Side-chain choices for a minibinder against a grass thioredoxin

This site on a thioredoxin from the grass family (Poaceae) posed a mixed chemical problem. Its loops and helices present aromatic and aliphatic side chains beside charged residues and glycine backbone, so a binder has to cover greasy surface without stranding polar groups. All structures and outcomes here were computed, and none was confirmed by experiment.

Target sequence: MVVVGSADSFASILSKVQDEKLPAVFYYTAVWCGPCRAIAPFISKLSGQYPNIPVYKVDIDLEGFGSKLGGLKVYSVPTFHFYHKGQKTTEIVGADVKKLEAAMDSLNKYVFFI

Starting binder sequence: PSLAEIRRLYEELARLAGGDRLRRMLVEFFGDPAFEGEHSAEDFMRIARRADQETLSLFRSGLRFMIRVLRDEQ

The two are predicted to dock like this:
């Protein structure tokens, strides 16, 4: 799992994912978020189970990041955006373990069978 | 952050959200079942007065996010 360190790094990563048509998961979180703290061990485990799909952990309170939330349509935490071939294909809002497993497994099947 | 700032943020969120949505947002985002019941600014401030500065900083960040969400809907 990759911890995104700045709003500038996030912008570069997202552009690369879109431009190079890469698979990715963007995991939007905050320190004050109770459900985020509860699901953190599961996300770490899930990321390790799918080494070919990077999971980018994005703290929405990163300096300068708040202005990006509207354009990304991130209105809750945790929120997960799944990218297939550089396009966002799935959004999961909240700490739904079953949906997260299913979305990651589905994305992994596409990555594996390119 | 000051307790006065925390109170101002809570009251602004309450003004924007209305009572039912305010409760849902606080429970959903902070994940603390203490917010499931109806509560006033004074009830919230009772919790805040017992918090250390690190916790108050987290309250401020969460309340600001919730206010941003509601303002973006307008």
């Amino acid at each position: 799992m990759v911890v995104v360190g700045s709003a500038d790094s996030f912008a570069s990563i997202l552009s690369k994912v879109q431009d190079e048509k890469l698979p990715a998961v963007f995991y939007y979180t905050a320190v004050w978020c109770g459900p985020c703290r509860a699901i953190a061990p599961f996300i770490s485990k899930l990321s390790g189970q799918y080494p070919n799909i990077p999971v980018y952990k994005v703290d929405i309170d990163l300096e300068g990041f708040g202005s990006k939330l509207g354009g990304l349509k991130v209105y809750s935490v945790p929120t997960f955006h799944f990218y297939h071939k550089g396009q966002k294909t799935t959004e999961i809002v909240g700490a739904d373990v079953k949906k997260l497993e299913a979305a990651m497994d589905s994305l992994n099947k596409y990555v594996f069978f390119i | 952050p000051s307790l006065a700032e925390i109170r101002r943020l809570y009251e602004e969120l309450a003004r924007l959200a209305g009572g039912d949505r305010l409760r849902r947002m606080l429970v959903e985002f902070f994940g603390d079942p203490a917010f499931e019941g109806e509560h006033s600014a004074e009830d919230f401030m009772r919790i805040a007065r017992r918090a250390d500065q690190e916790t108050l900083s987290l309250f401020r960040s969460g309340l600001r996010f919730m206010i941003r969400v509601l303002r973006d809907e307008q």

In the 74-residue starting binder, Phe29 and Phe30 of helix 2 lay against target Trp32 and made backbone hydrogen bonds with target Gly34. Helix 5 met the target through Leu58, Phe65, Arg68 and Val69. Each round mutated the best binder so far, called the parent, and was judged against it.

In round 1, Phe29→Leu was predicted to stabilize the complex and was carried forward. Leucine kept the backbone bond to target Gly34 and the packing against target Ser76, but gave up target Trp32. A smaller, nonaromatic side chain may have fitted this spot more comfortably.

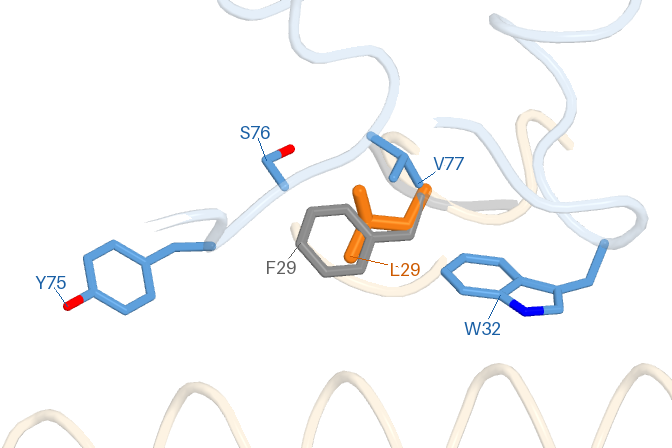
Phe29→Leu, with the old side chain gray, the new one orange, and target Trp32, Tyr75, Ser76 and Val77 blue. Throughout, dashed lines are the polar contacts of just the one model drawn; the text follows the consensus of the predictions, so the two can differ.

Round 2 examined Leu58→Phe, and the result was a large loss in predicted binding. Leucine had rested on target Val31 and Trp32. The variant could not be placed reliably, so its contacts offered no explanation.

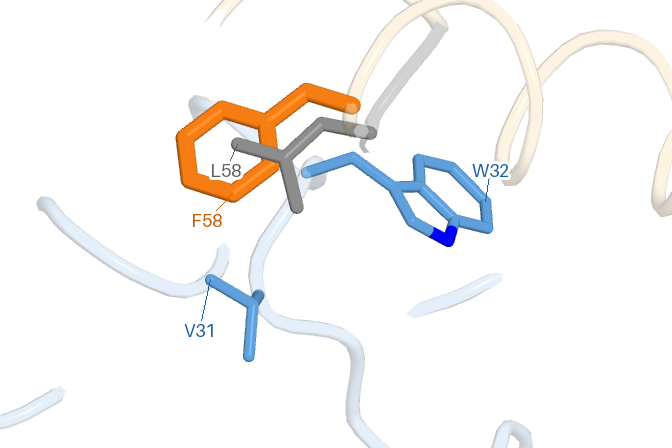
Leu58→Phe beside target Val31 and Trp32.

Introduced in round 3, Phe30→Tyr severely compromised predicted affinity. Phenylalanine had packed against target Trp32, and no trustworthy arrangement emerged with tyrosine. Since tyrosine adds only a hydroxyl, the position seemed intolerant of extra polarity or length.

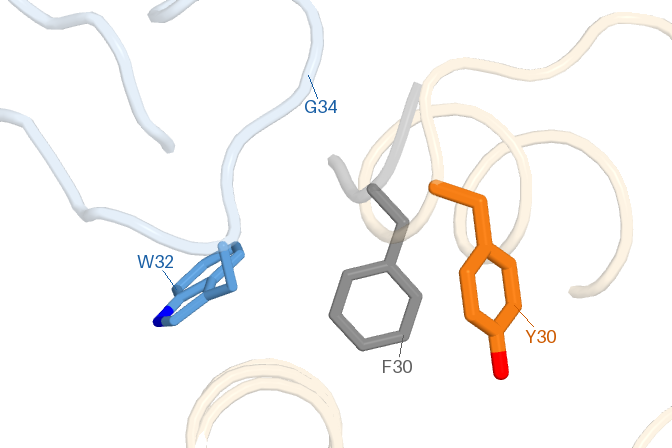
Phe30→Tyr beside target Trp32 and Gly34.

In round 4, Phe30→Leu with Phe65→Asp badly hurt modelled binding and left the geometry uncertain. Both rings had touched target Trp32, and binder Phe65 also reached target Ile60, Leu69, Tyr75 and Ser76. Burying a charge there is probably costly, but the two mutations' effects could not be separated.

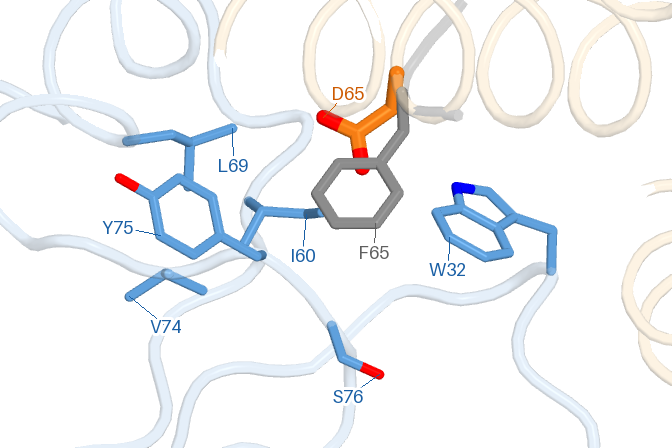
Phe65→Asp, overlaid on the parent's pose, among target Trp32, Ile60, Leu69 and Tyr75.

The binder bearing Arg8→Glu, in round 5, was predicted to engage the target about as tightly as the parent, which was retained. Neither side chain at this helix 1 position made lasting contact with the target. Binder Leu29 lost its packing against target Ser76 without evident cost.

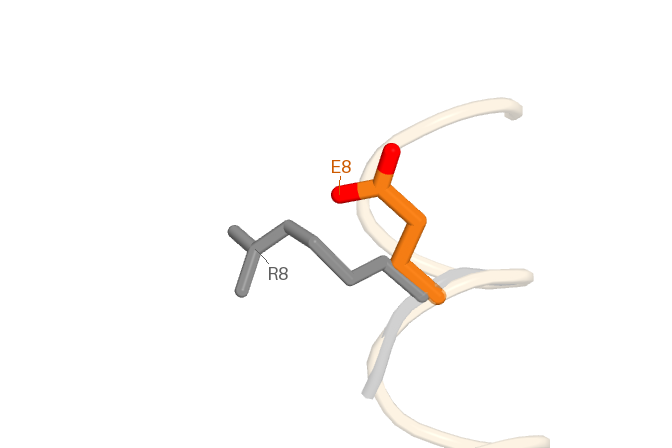
Arg8→Glu, with no target residue near enough to draw.

In round 6, Glu38→Val greatly stabilized the modelled complex and joined the parent. This loop position had no persistent target contact before or after, although binder Ser61 now leaned on target Trp32. The benefit may have been indirect, perhaps through the loop's shape, but the contacts did not establish a cause.

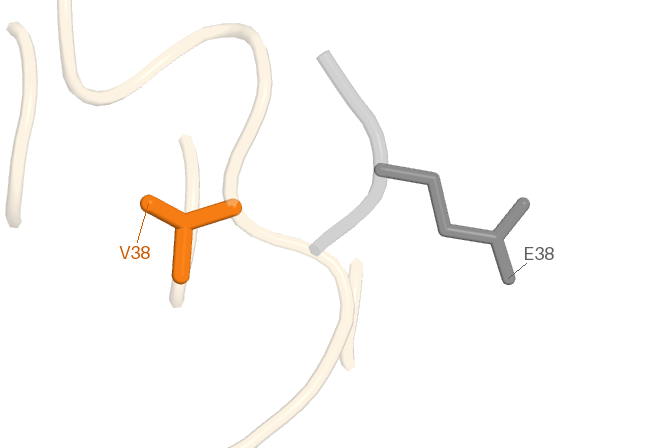
Glu38→Val, with the old binder overlaid on the new pose and no target residue within drawing range.

Round 7 tested Leu29→His with Phe65→Asp, and predicted binding fell far below the parent's. No dependable placement replaced leucine's contact with target Ser76 or the ring's broad hydrophobic packing. Aspartate at binder position 65 had now featured in two heavy losses, though never alone.

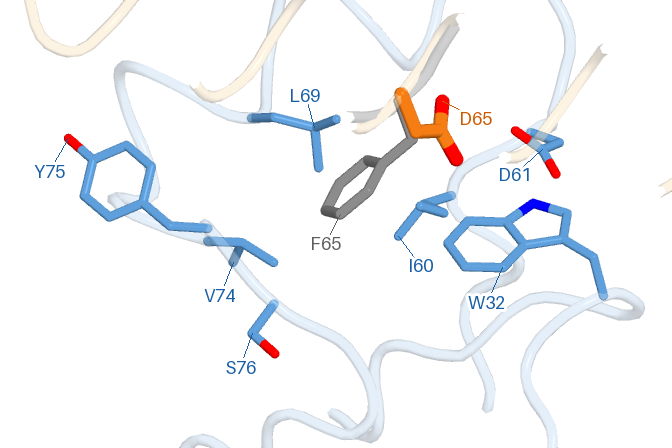
Phe65→Asp, superimposed on the parent's pose, near target Trp32, Ile60, Asp61 and Tyr75.

Introduced in round 8, Phe30→Asp sharply reduced expected affinity. Aspartate exchanged the contacts with target Trp32 and Gly34 for a salt bridge and a backbone hydrogen bond to target Arg37. Binder Glu28 took over Leu29's bond to target Gly34, and binder Ser61 left the tryptophan. The charge pair apparently could not repay the lost packing.

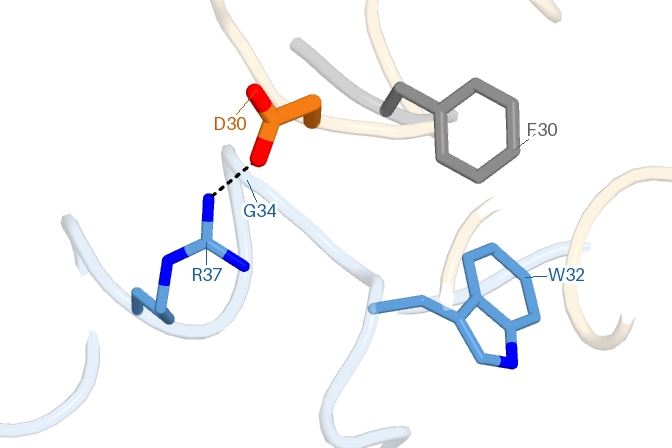
Phe30→Asp with target Trp32, Gly34 and Arg37.

The Asp72→Val mutation of round 9 was about neutral for predicted binding and was not kept. Near the end of helix 5, aspartate had only grazed target Gly70 and Tyr75, whereas valine settled against that tyrosine. An added hydrophobic contact therefore did not guarantee a gain.

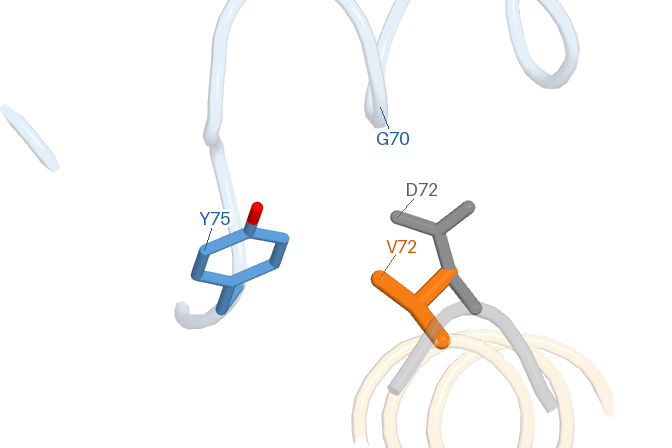
Asp72→Val beside target Gly70 and Tyr75.

With Phe30→Asn, in round 10, the binder was expected to hold the target far less tightly than the parent. Asparagine hydrogen-bonded to target Arg37 and, backbone to backbone, to target Trp32. Target Gly34 again switched to binder Glu28, and binder Met66 reached the tryptophan. None of this seemed to replace the ring.

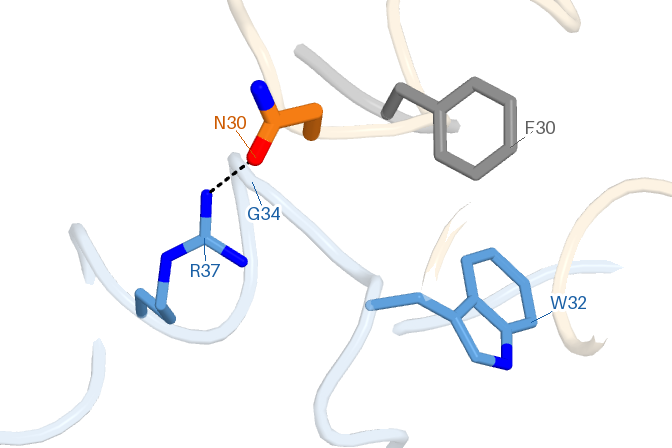
Phe30→Asn with target Trp32, Gly34 and Arg37.

In round 11, Gly31→His with Asp72→Gln strongly destabilized the computed complex, leaving no credible arrangement. Binder Gly31, in a loop, had brushed target Gly34 and Pro35, while binder Asp72 skimmed target Gly70 and Tyr75. Histidine may have crowded the loop, but neither mutation was tested alone.

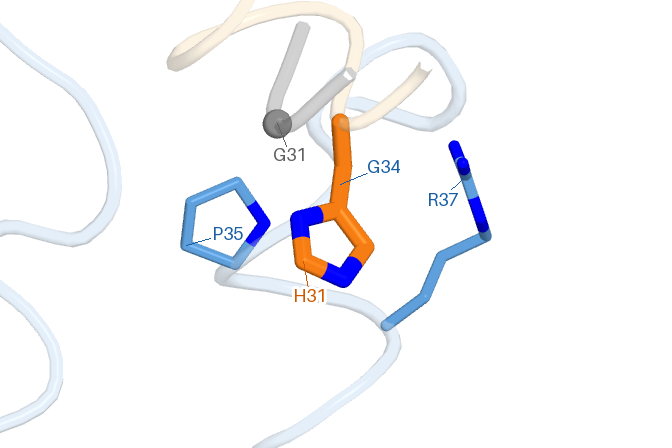
Gly31→His near target Gly34, Pro35 and Arg37.

Round 12 examined Phe65→Val and found a steep loss in predicted binding, with no reliable fit to the target. Valine is hydrophobic too, so greasiness was apparently insufficient. Spanning target Trp32, Ile60, Leu69, Tyr75 and Ser76 probably required the ring's reach.

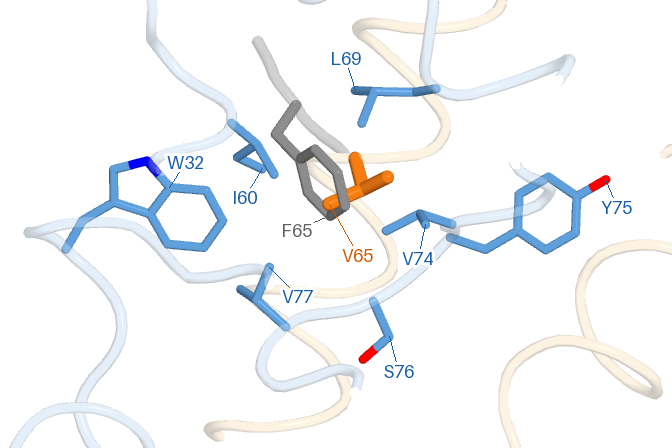
Phe65→Val among target Trp32, Ile60, Leu69, Tyr75 and Ser76.

Placed in the binder in round 13, Phe30→Thr gave a much poorer computed affinity and an unresolved binding geometry. Small, polar and branched near the backbone, threonine presumably could not cover target Trp32 as phenylalanine had.

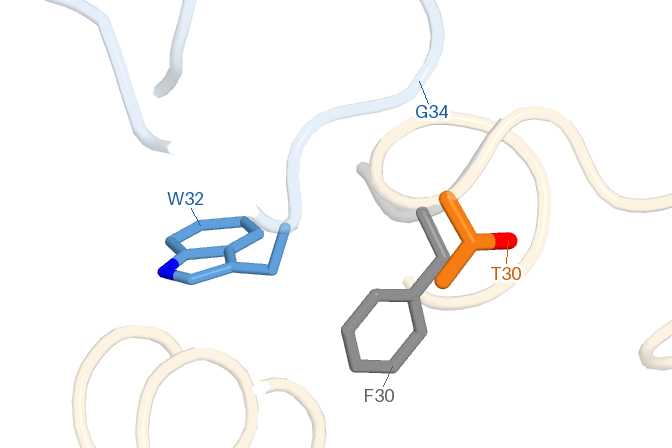
Phe30→Thr next to target Trp32 and Gly34.

In round 14, Phe30→His greatly hurt predicted binding. Histidine preserved the packing against target Trp32 and the bond to target Gly34, and even added a hydrogen bond to the tryptophan's backbone. The contacts did not explain the loss, although a cost of burying polar atoms would fit every single mutation at this position.

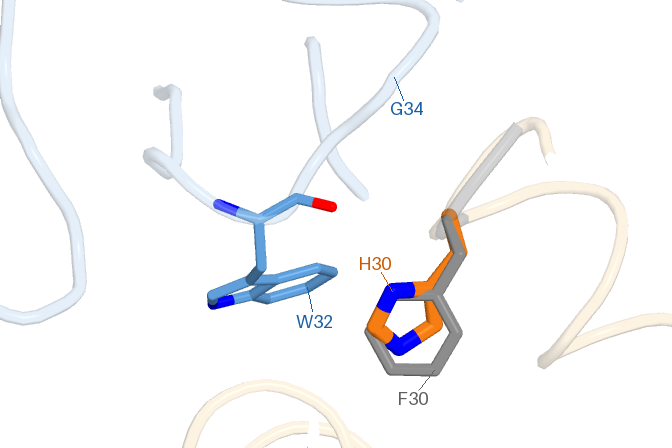
Phe30→His next to target Trp32 and Gly34.

Bearing Leu58→Phe and Arg68→Gln, the round 15 binder was modelled to bind about as tightly as the parent and was not adopted. Phenylalanine rested on target Val31 and Trp32 as leucine had. Glutamine kept arginine's hydrogen bond to the backbone of target Gly66, but not its packing there. Binder Phe58 was thus tolerated here, unlike in round 2, perhaps owing to Gln68 or the inherited Val38.

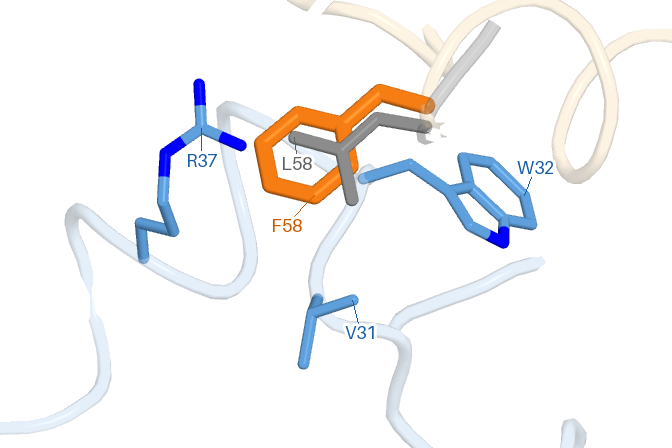
Leu58→Phe with target Val31, Trp32 and Arg37.

In round 16, Leu29→Ile was predicted to destabilize the complex severely. Isoleucine held the backbone bond to target Gly34 but traded target Ser76 for Trp32. These side chains are isomers, so shape was the likely cause, with branching nearer the backbone perhaps suiting this helix poorly.

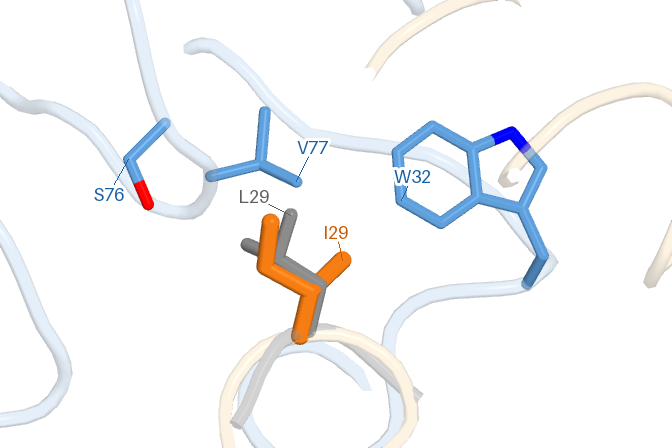
Leu29→Ile near target Trp32, Ser76 and Val77.

Round 17 tested Gly62→Trp, and the result was a large drop in computed binding. This helix 5 glycine had made only glancing contact with target Trp32, and the variant had no convincing placement. The bulky indole probably obstructed the helix's approach.

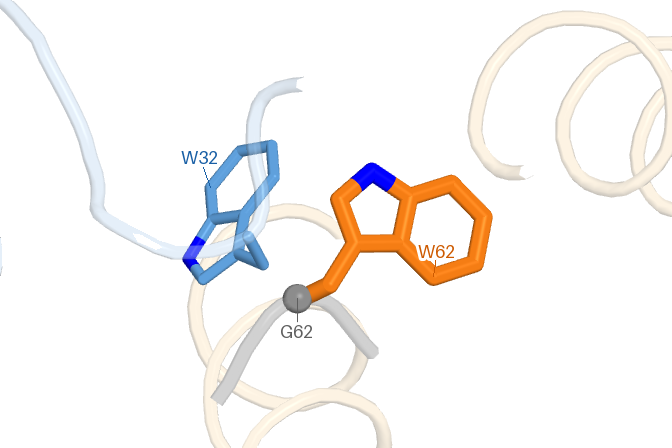
Gly62→Trp beside target Trp32.

Introduced together in round 18, Arg24→Glu and Leu26→Met roughly conserved predicted affinity, and the parent stayed. Neither helix 2 position engaged the target steadily before or after. Binder Asp72 gained a hydrogen bond to target Tyr75, while binder Ser61 lost contact with target Trp32.

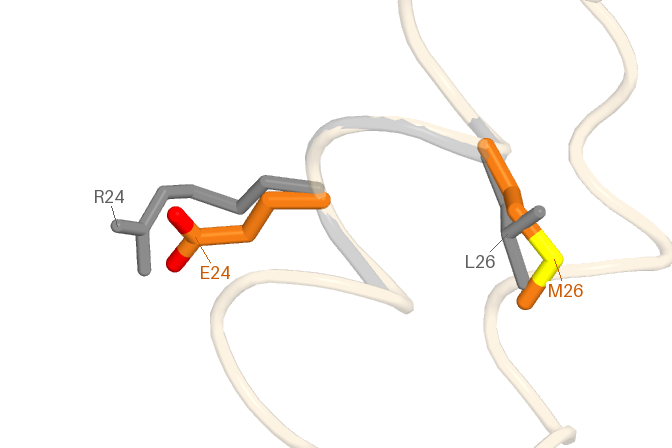
Arg24→Glu and Leu26→Met, with no target residue close enough to show.

In round 19, Gly19→Ala with Glu28→Lys helped predicted binding, and both were kept. In helix 2, position 19 remained without stable target contact, while lysine brushed target Ser76 as well as the Pro35 that glutamate had grazed. Binder Ser61 again left target Trp32, suggesting that contact was dispensable. Alanine may have steadied the helix, or the charge reversal may have mattered, but neither could be credited alone.

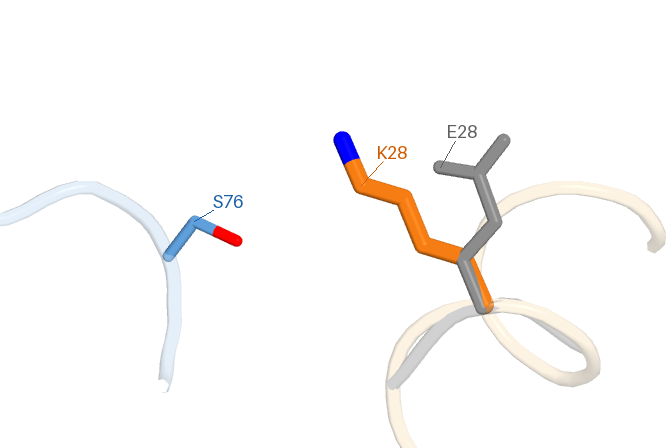
Glu28→Lys near target Ser76.

The best design in the series combined Gly19→Ala, Glu28→Lys, Phe29→Leu and Glu38→Val. It ranked far above the start, with a confidently predicted interface.

Final binder sequence: PSLAEIRRLYEELARLAGADRLRRMLVKLFGDPAFEGVHSAEDFMRIARRADQETLSLFRSGLRFMIRVLRDEQ

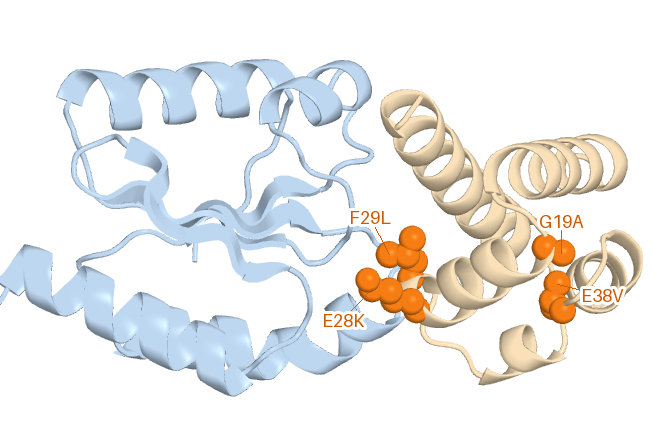
The whole final complex, with the target pale blue, the binder pale orange and the side chains that differ from the start as orange spheres.

The predictions favored a binder that surrounded target Trp32 with well-fitted nonpolar side chains: phenylalanine at positions 30 and 65, and leucine at 58, where phenylalanine passed in only one context. Leucine was preferred at 29, lying against target Ser76, while the backbones of binder residues 29 and 30 bonded to target Gly34. Binder Val69 covered target Tyr75, and binder Arg68 bonded to the backbone of target Gly66, as glutamine also could. Away from the main contacts, the predictions favored binder Val38 and the pairing of Ala19 with Lys28. They disfavored polar replacements at binder position 30, even those adding hydrogen bonds or a salt bridge, as well as isoleucine at 29, a small side chain at 65 and a bulky one at 62.